Biochemist: The target is a pyridoxamine 5'-phosphate oxidase family protein from Actinomycetes.

Target sequence: MTTSARTPDGTSPATDRRGLRVLDLEECLSRIGHAVLGRVAFLCDGDVVVLPVNHLVDGTTVAFRTTWGSKLQLAADGSRVAFEIDAHDPELSTGWSVLVQGVAHLVDDAETSQRLDERAAEPWVRLDTPSYWVDIRPDSISGREIIAPAPG

Starting minibinder: LLEELVNFQRIVAANDPHLRPFVAAHLPFLEELLRRMEAAGEGSDLAEILAQMGMTRAEYDERARRPMVKLLKQYVPDDNGNPIPKRRQ

Modelled complex:
């Protein structure tokens, strides 16, 4: 029986060269799923753009809505993007971040579109501006955490 | 904004013979929505019109949203909402 927050193979949680705890995939996805606001970074006409999105986790993909004609809608399908989430506690000098990198796609299949609609709390009565689902199919999900030093 | 979506599809159909039958199958529904919005006057919204038609979210997705996504994989709107070809990567 395991009694610790160790990785599944029984080793201590990994740290990087700076002493930050490396978050495994399940922990990354859990943290993304509990947050309500993330940021998507993408290229638009040679400019790097970063925008807040209200996201959902669907399996290992991150999904969010875009509106007609927005920079994100125009750039998202087929482009490599990054999605970032973080939290910080300045009183304890602790914090964490998760980065998702992958290719974004406009969702075009009925099952995925309907599943995402059902999970989004937003009522469809607010469809005065058409919106479209985008999902990020990740090729990398990574996370790091600053762990507060033990007292004494 | 519904006017922009209708015009986008009309221009695609006029200029892209391969997509013309697909647009012909879906554009009439979008035009009907536009007519109902115009007849309902100031202050009406799309969600209210869809509810009056007894339209489910899934039916709107099938008949309007996902067909537009198919076009948006090949065309993007310019500043005036007109379709321009999407560049291949």
């Amino acid at each position: 029986m395991t009694t610790s927050a160790r990785t599944p193979d029984g080793t201590s949680p990994a740290t990087d060269r700076r002493g930050l705890r490396v978050l495994d995939l399940e922990e990354c996805l859990s943290r993304i799923g509990h947050a309500v606001l993330g940021r998507v970074a993408f290229l638009c006409d040679g400019d790097v753009v970063v925008l807040p999105v209200n996201h959902l986790v669907d399996g290992t993909t991150v999904a969010f809505r875009t509106t007609w004609g927005s920079k994100l809608q125009l750039a998202a399908d087929g482009s490599r993007v990054a999605f970032e989430i973080d939290a910080h506690d300045p009183e304890l000098s602790t914090g964490w971040s998760v980065l998702v990198q992958g290719v974004a796609h406009l969702v075009d299949d009925a099952e995925t579109s309907q599943r995402l609609d059902e999970r989004a709390a937003e009522p469809w009565v607010r469809l005065d501006t058409p919106s479209y689902w985008v999902d990020i199919r990740p090729d990398s999900i990574s996370g790091r955490e600053i762990i507060a030093p033990a007292p004494g | 904004l519904l006017e922009e979506l209708v015009n986008f599809q009309r221009i695609v159909a006029a200029n892209d013979p391969h997509l013309r039958p697909f647009v012909a199958a879906h554009l009439p529904f979008l035009e009907e929505l536009l007519r109902r919005m115009e007849a309902a006057g100031e202050g009406s919204d799309l969600a209210e019109i869809l509810a009056q038609m007894g339209m489910t979210r899934a039916e709107y997705d099938e008949r309007a949203r996902r067909p537009m996504v198919k076009l948006l994989k090949q065309y993007v709107p310019d500043d005036n909402g007109n379709p321009i070809p999407k560049r291949r990567q």

Structures and binding effects here are all computed, and none has been tested experimentally.

What does the binder mutation K73->Y do?

Structural biologist: K73, in helix 4, forms salt bridges with target D77 and D108 and hydrogen-bonds to the L106 backbone. The mutant scores far below the starting design. It has no reliable pose, plausibly because tyrosine cannot supply the positive charge those aspartates favor.

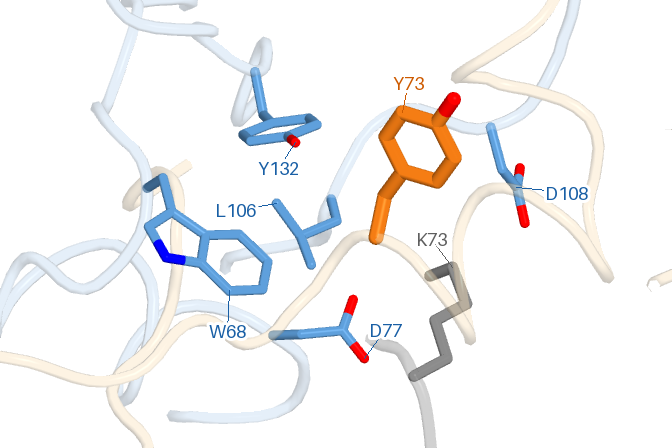
K73->Y laid onto the earlier pose near target D77, L106 and D108, with the old side chain gray, the new one orange and target residues blue. Only one of the repeated predictions is pictured each time, with dashes for its possible hydrogen bonds; only those that persist from model to model count as bonds in the text.

Biochemist: And D61->L, in the same helix?

Structural biologist: D61 hydrogen-bonds to target S113 but lies near the like-charged D117. The mutant scores level with the starting design, which remains the incumbent. Leucine only grazes target D117 and P130, so relief from repulsion may offset the lost bond.

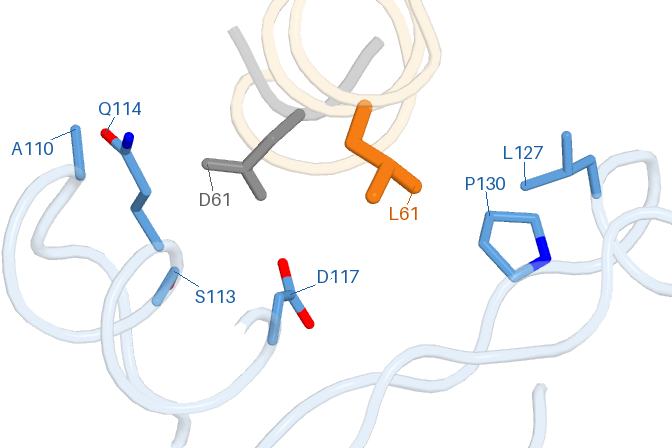
D61->L near target S113, D117 and P130.

Biochemist: What about L46->R with Y60->H?

Structural biologist: L46, in helix 3, brushes target L127, while Y60, in helix 4, rests against it. The pair is predicted to weaken binding greatly. The pose shifts, with arginine bonding to the target's D128 backbone and histidine meeting P130. Losing nonpolar cover for L127 may hurt, but neither mutation is isolated.

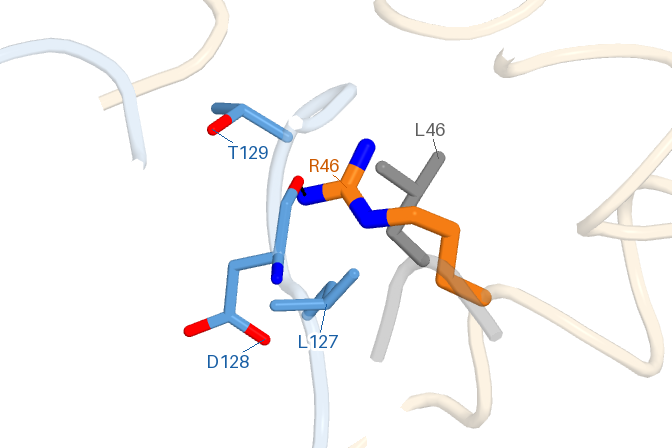
L46->R near target L127, D128 and T129, with the old binder laid onto the new pose.

Biochemist: How does E4->R fare?

Structural biologist: E4, in helix 1, hydrogen-bonds to target W68. Predicted binding is essentially unchanged, and the incumbent stays. Arginine lies against the tryptophan instead, suggesting that the bond is replaceable.

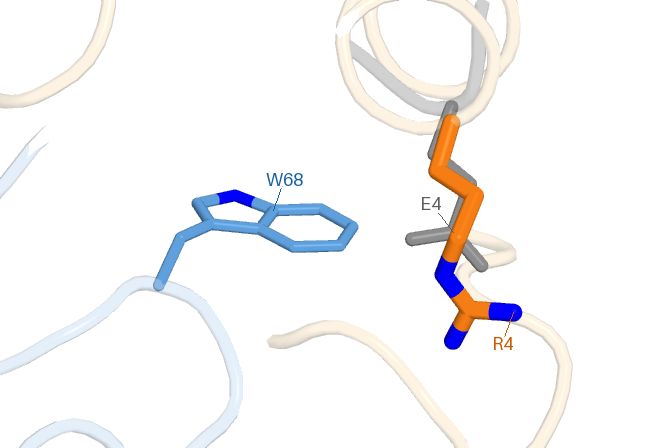
E4->R beside target W68.

Biochemist: Suppose we combine L50->P and P77->E.

Structural biologist: L50, in helix 3, contacts target W124, and P77, in the binder's strand, contacts target W68 and L74. The mutant underperforms in silico. Proline meets target V125 instead, while glutamate bonds to W68 but loses L74. Proline could strain the helix, though either mutation might be responsible.

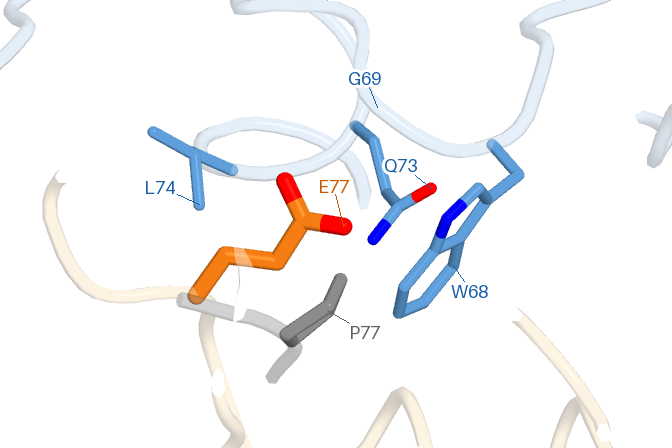
P77->E near target W68 and L74.

Biochemist: What happens with A51->I?

Structural biologist: A51, in helix 3, has no persistent target contact. The mutation is predicted to destabilize the complex severely. Isoleucine makes no lasting contact either, yet the pose shifts and binder R57 loses its bond to the target's D117 backbone. Perhaps the added bulk disturbs the binder's own fold.

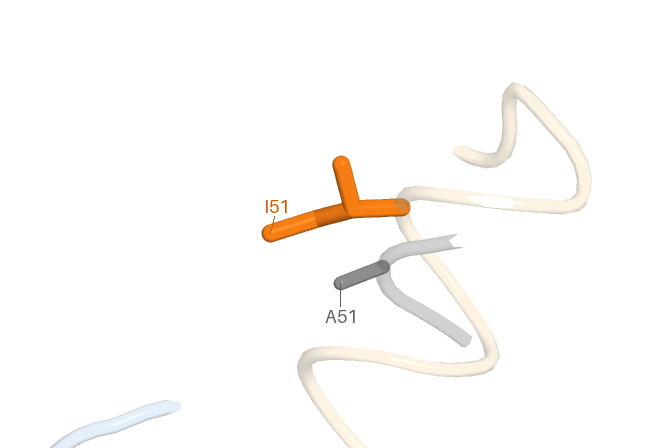
A51->I, with no target residue close enough to draw.

Biochemist: And L50->I together with L72->F?

Structural biologist: L50 touches target W124, and L72, in helix 4, nestles against target W68 and Y132. This mutant scores far below the incumbent. Both positions keep their partners, and phenylalanine adds target Q73, but binder M68 loses target W68 and binder K73 loses its packing against L106. The ring may crowd its neighbors, although L50->I could also contribute.

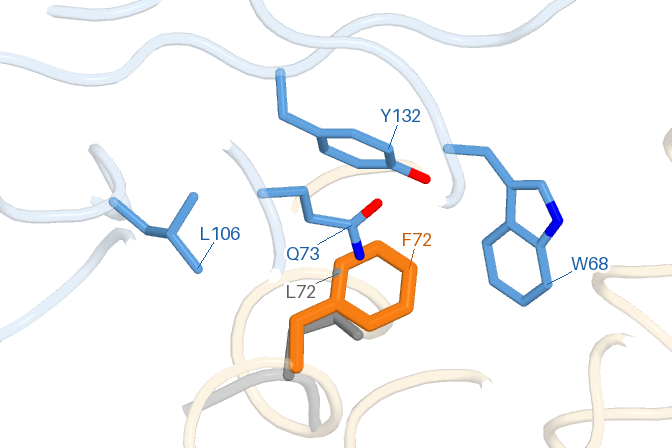
L72->F among target W68, Q73, L106 and Y132.

Biochemist: What if L72->F comes with L1->F?

Structural biologist: L1, at the binder's amino terminus, touches target W68 and P130, so both leucines border W68. The pair is predicted to weaken binding sharply. No dependable pose emerges. Appearing in both mutants makes L72->F a suspect, but it is never tested alone.

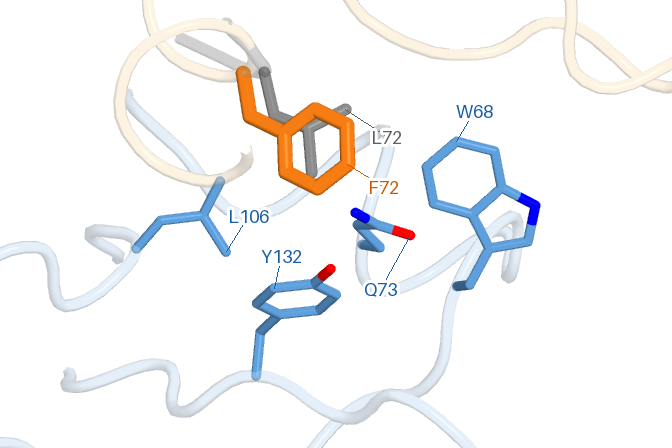
L72->F near target W68 and Y132.

Biochemist: How about Y60->I with R65->L?

Structural biologist: Y60 contacts target L127. R65, also in helix 4, bonds to target S113, forms a salt bridge with D117 and lies against Y132. The mutant underperforms in silico by a wide margin. Isoleucine makes no lasting contact, and leucine turns to target W124 and L127. Those greasy contacts probably cannot repay the combined losses.

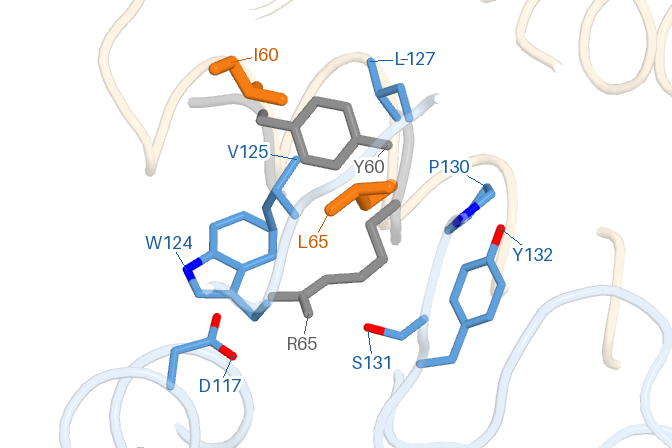
Y60->I and R65->L near target D117, W124, L127 and Y132.

Biochemist: And D61->L with K86->R?

Structural biologist: D61 bonds to target S113 near D117. K86, in the binder's tail, engages target D77 through a salt bridge and a backbone hydrogen bond. The pair is predicted to stabilize the complex and becomes the incumbent. Leucine now meets target T129 and P130, arginine bonds to the backbones of target Q73 and L74, and binder R88 reaches the D77 backbone. Since D61->L alone is neutral, arginine's ability to donate several hydrogen bonds may matter, though the gain could require both mutations.

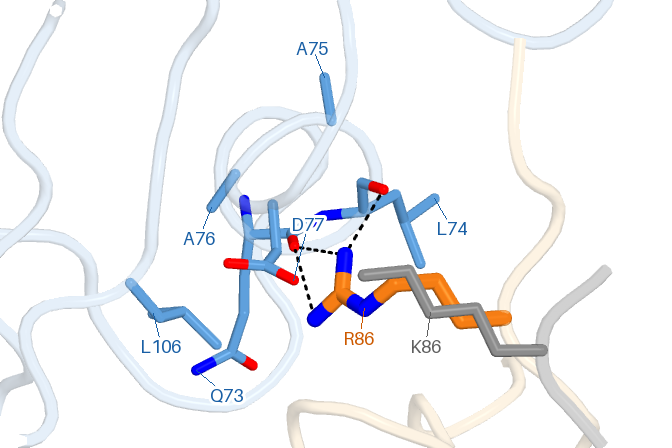
K86->R near target Q73, L74 and D77.

Biochemist: On that background, what does V69->E do?

Structural biologist: V69, in helix 4, sits against target D108 and Y132. The mutant scores far below the incumbent. Its pose is unresolved, plausibly because it forces a negative charge into a snug site beside an aspartate.

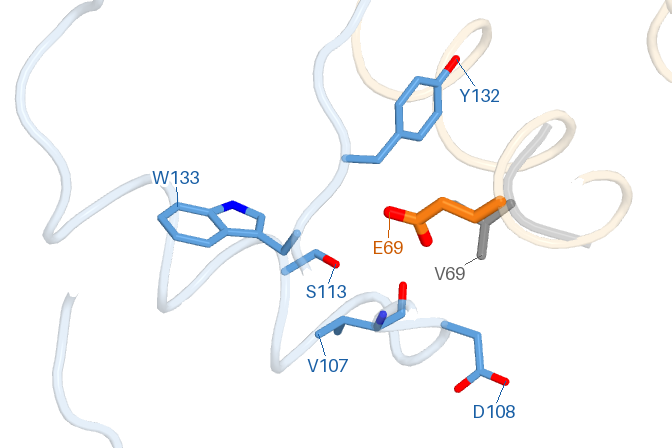
V69->E laid onto the earlier pose near target D108 and Y132.

Biochemist: And V69->L?

Structural biologist: This replaces the same valine beside target D108 and Y132. It is predicted to weaken binding, though less drastically. Leucine keeps only Y132, binder K73 loses its packing against L106, and binder R65 approaches the target's own R65. Shape seems to matter here as well as charge.

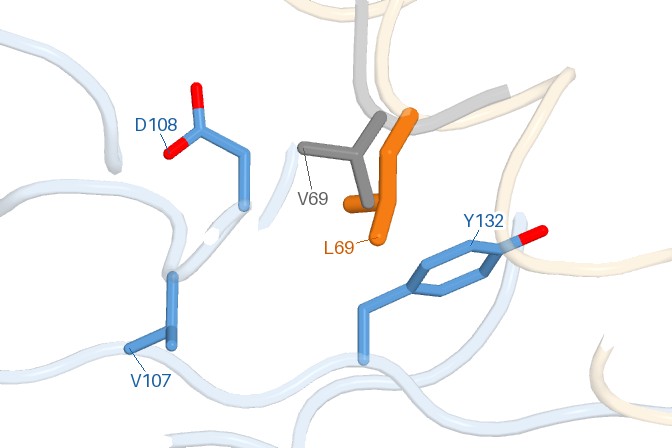
V69->L near target V107, D108 and Y132.

Biochemist: What comes of L2->M?

Structural biologist: L2, in helix 1, only skims target T129. The mutant outperforms the incumbent in silico and replaces it. Methionine has no persistent target contact, while binder L61 gains target W124. The contacts offer no clear explanation, so the effect may be indirect.

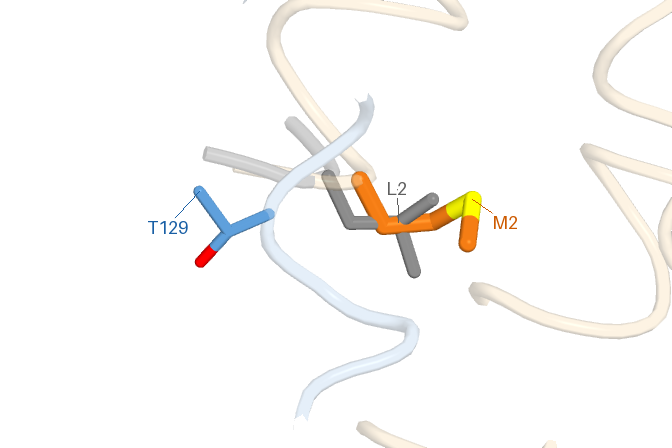
L2->M near target T129.

Biochemist: What about L1->G next door?

Structural biologist: L1 now touches target W68, T129 and P130. The mutant scores about even with the incumbent, so leucine stays. Glycine merely brushes target D128 and T129, while binder L46 gains D128 and R57 gains L127. The terminal side chain appears dispensable.

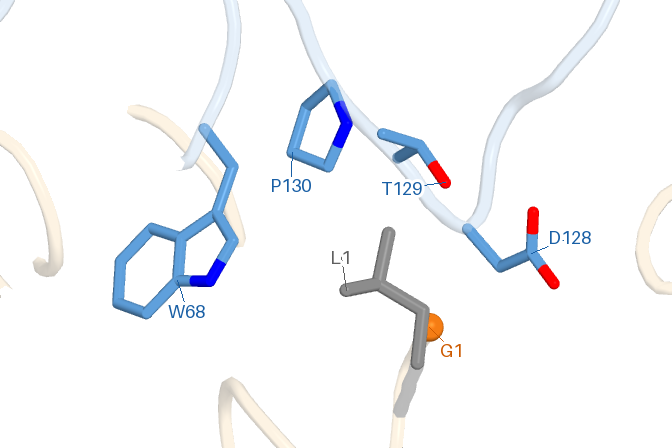
L1->G near target W68, D128, T129 and P130.

Biochemist: And F8->N?

Structural biologist: F8, in helix 1, leans on target W68. The mutation is predicted to destabilize the complex markedly. Asparagine still touches W68, but a small polar amide probably substitutes poorly for an aromatic face. Binder K73 also loses its bond to the target's L106 backbone.

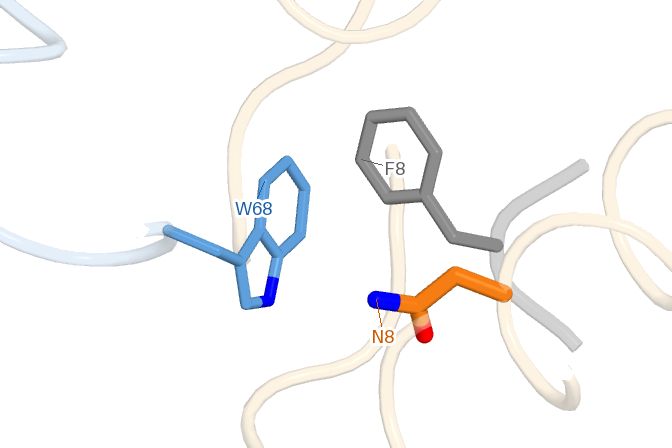
F8->N beside target W68.

Biochemist: Which design comes out best overall?

Structural biologist: The one carrying L2->M, D61->L and K86->R. It scores above the starting design, with a confidently modeled interface.

Final sequence: LMEELVNFQRIVAANDPHLRPFVAAHLPFLEELLRRMEAAGEGSDLAEILAQMGMTRAEYLERARRPMVKLLKQYVPDDNGNPIPRRRQ

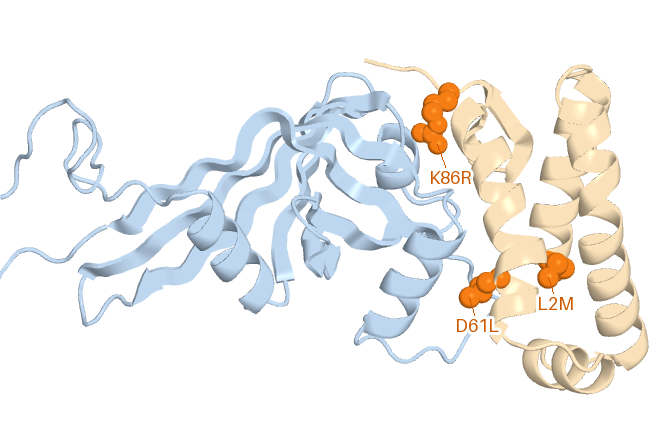
The final complex, with the target pale blue, the binder pale orange and the side chains that differ from the start as orange spheres.

Biochemist: So what does this target want from a binder?

Structural biologist: The predictions favor nonpolar cover for target W68 and Y132, supplied by binder L5, F8, M68, V69, L72 and P77. Position 8 prefers its aromatic ring to a small amide, and 69 prefers compact valine. Around that patch they favor positive side chains facing the target's aspartates: K73 between D77 and D108, R65 at D117, and R86 and R88 near D77. R86 is supported in combination with leucine at 61, and methionine is favored at 2 for unclear reasons.

Positions 1 and 4 tolerate the single mutations tried. The predictions argue against removing the charge at 73, putting an acid or a longer side chain at 69, or adding bulk at 51. Paired mutations also suggest, less firmly, keeping Y60 and R65 and avoiding phenylalanine at 72 or proline at 50.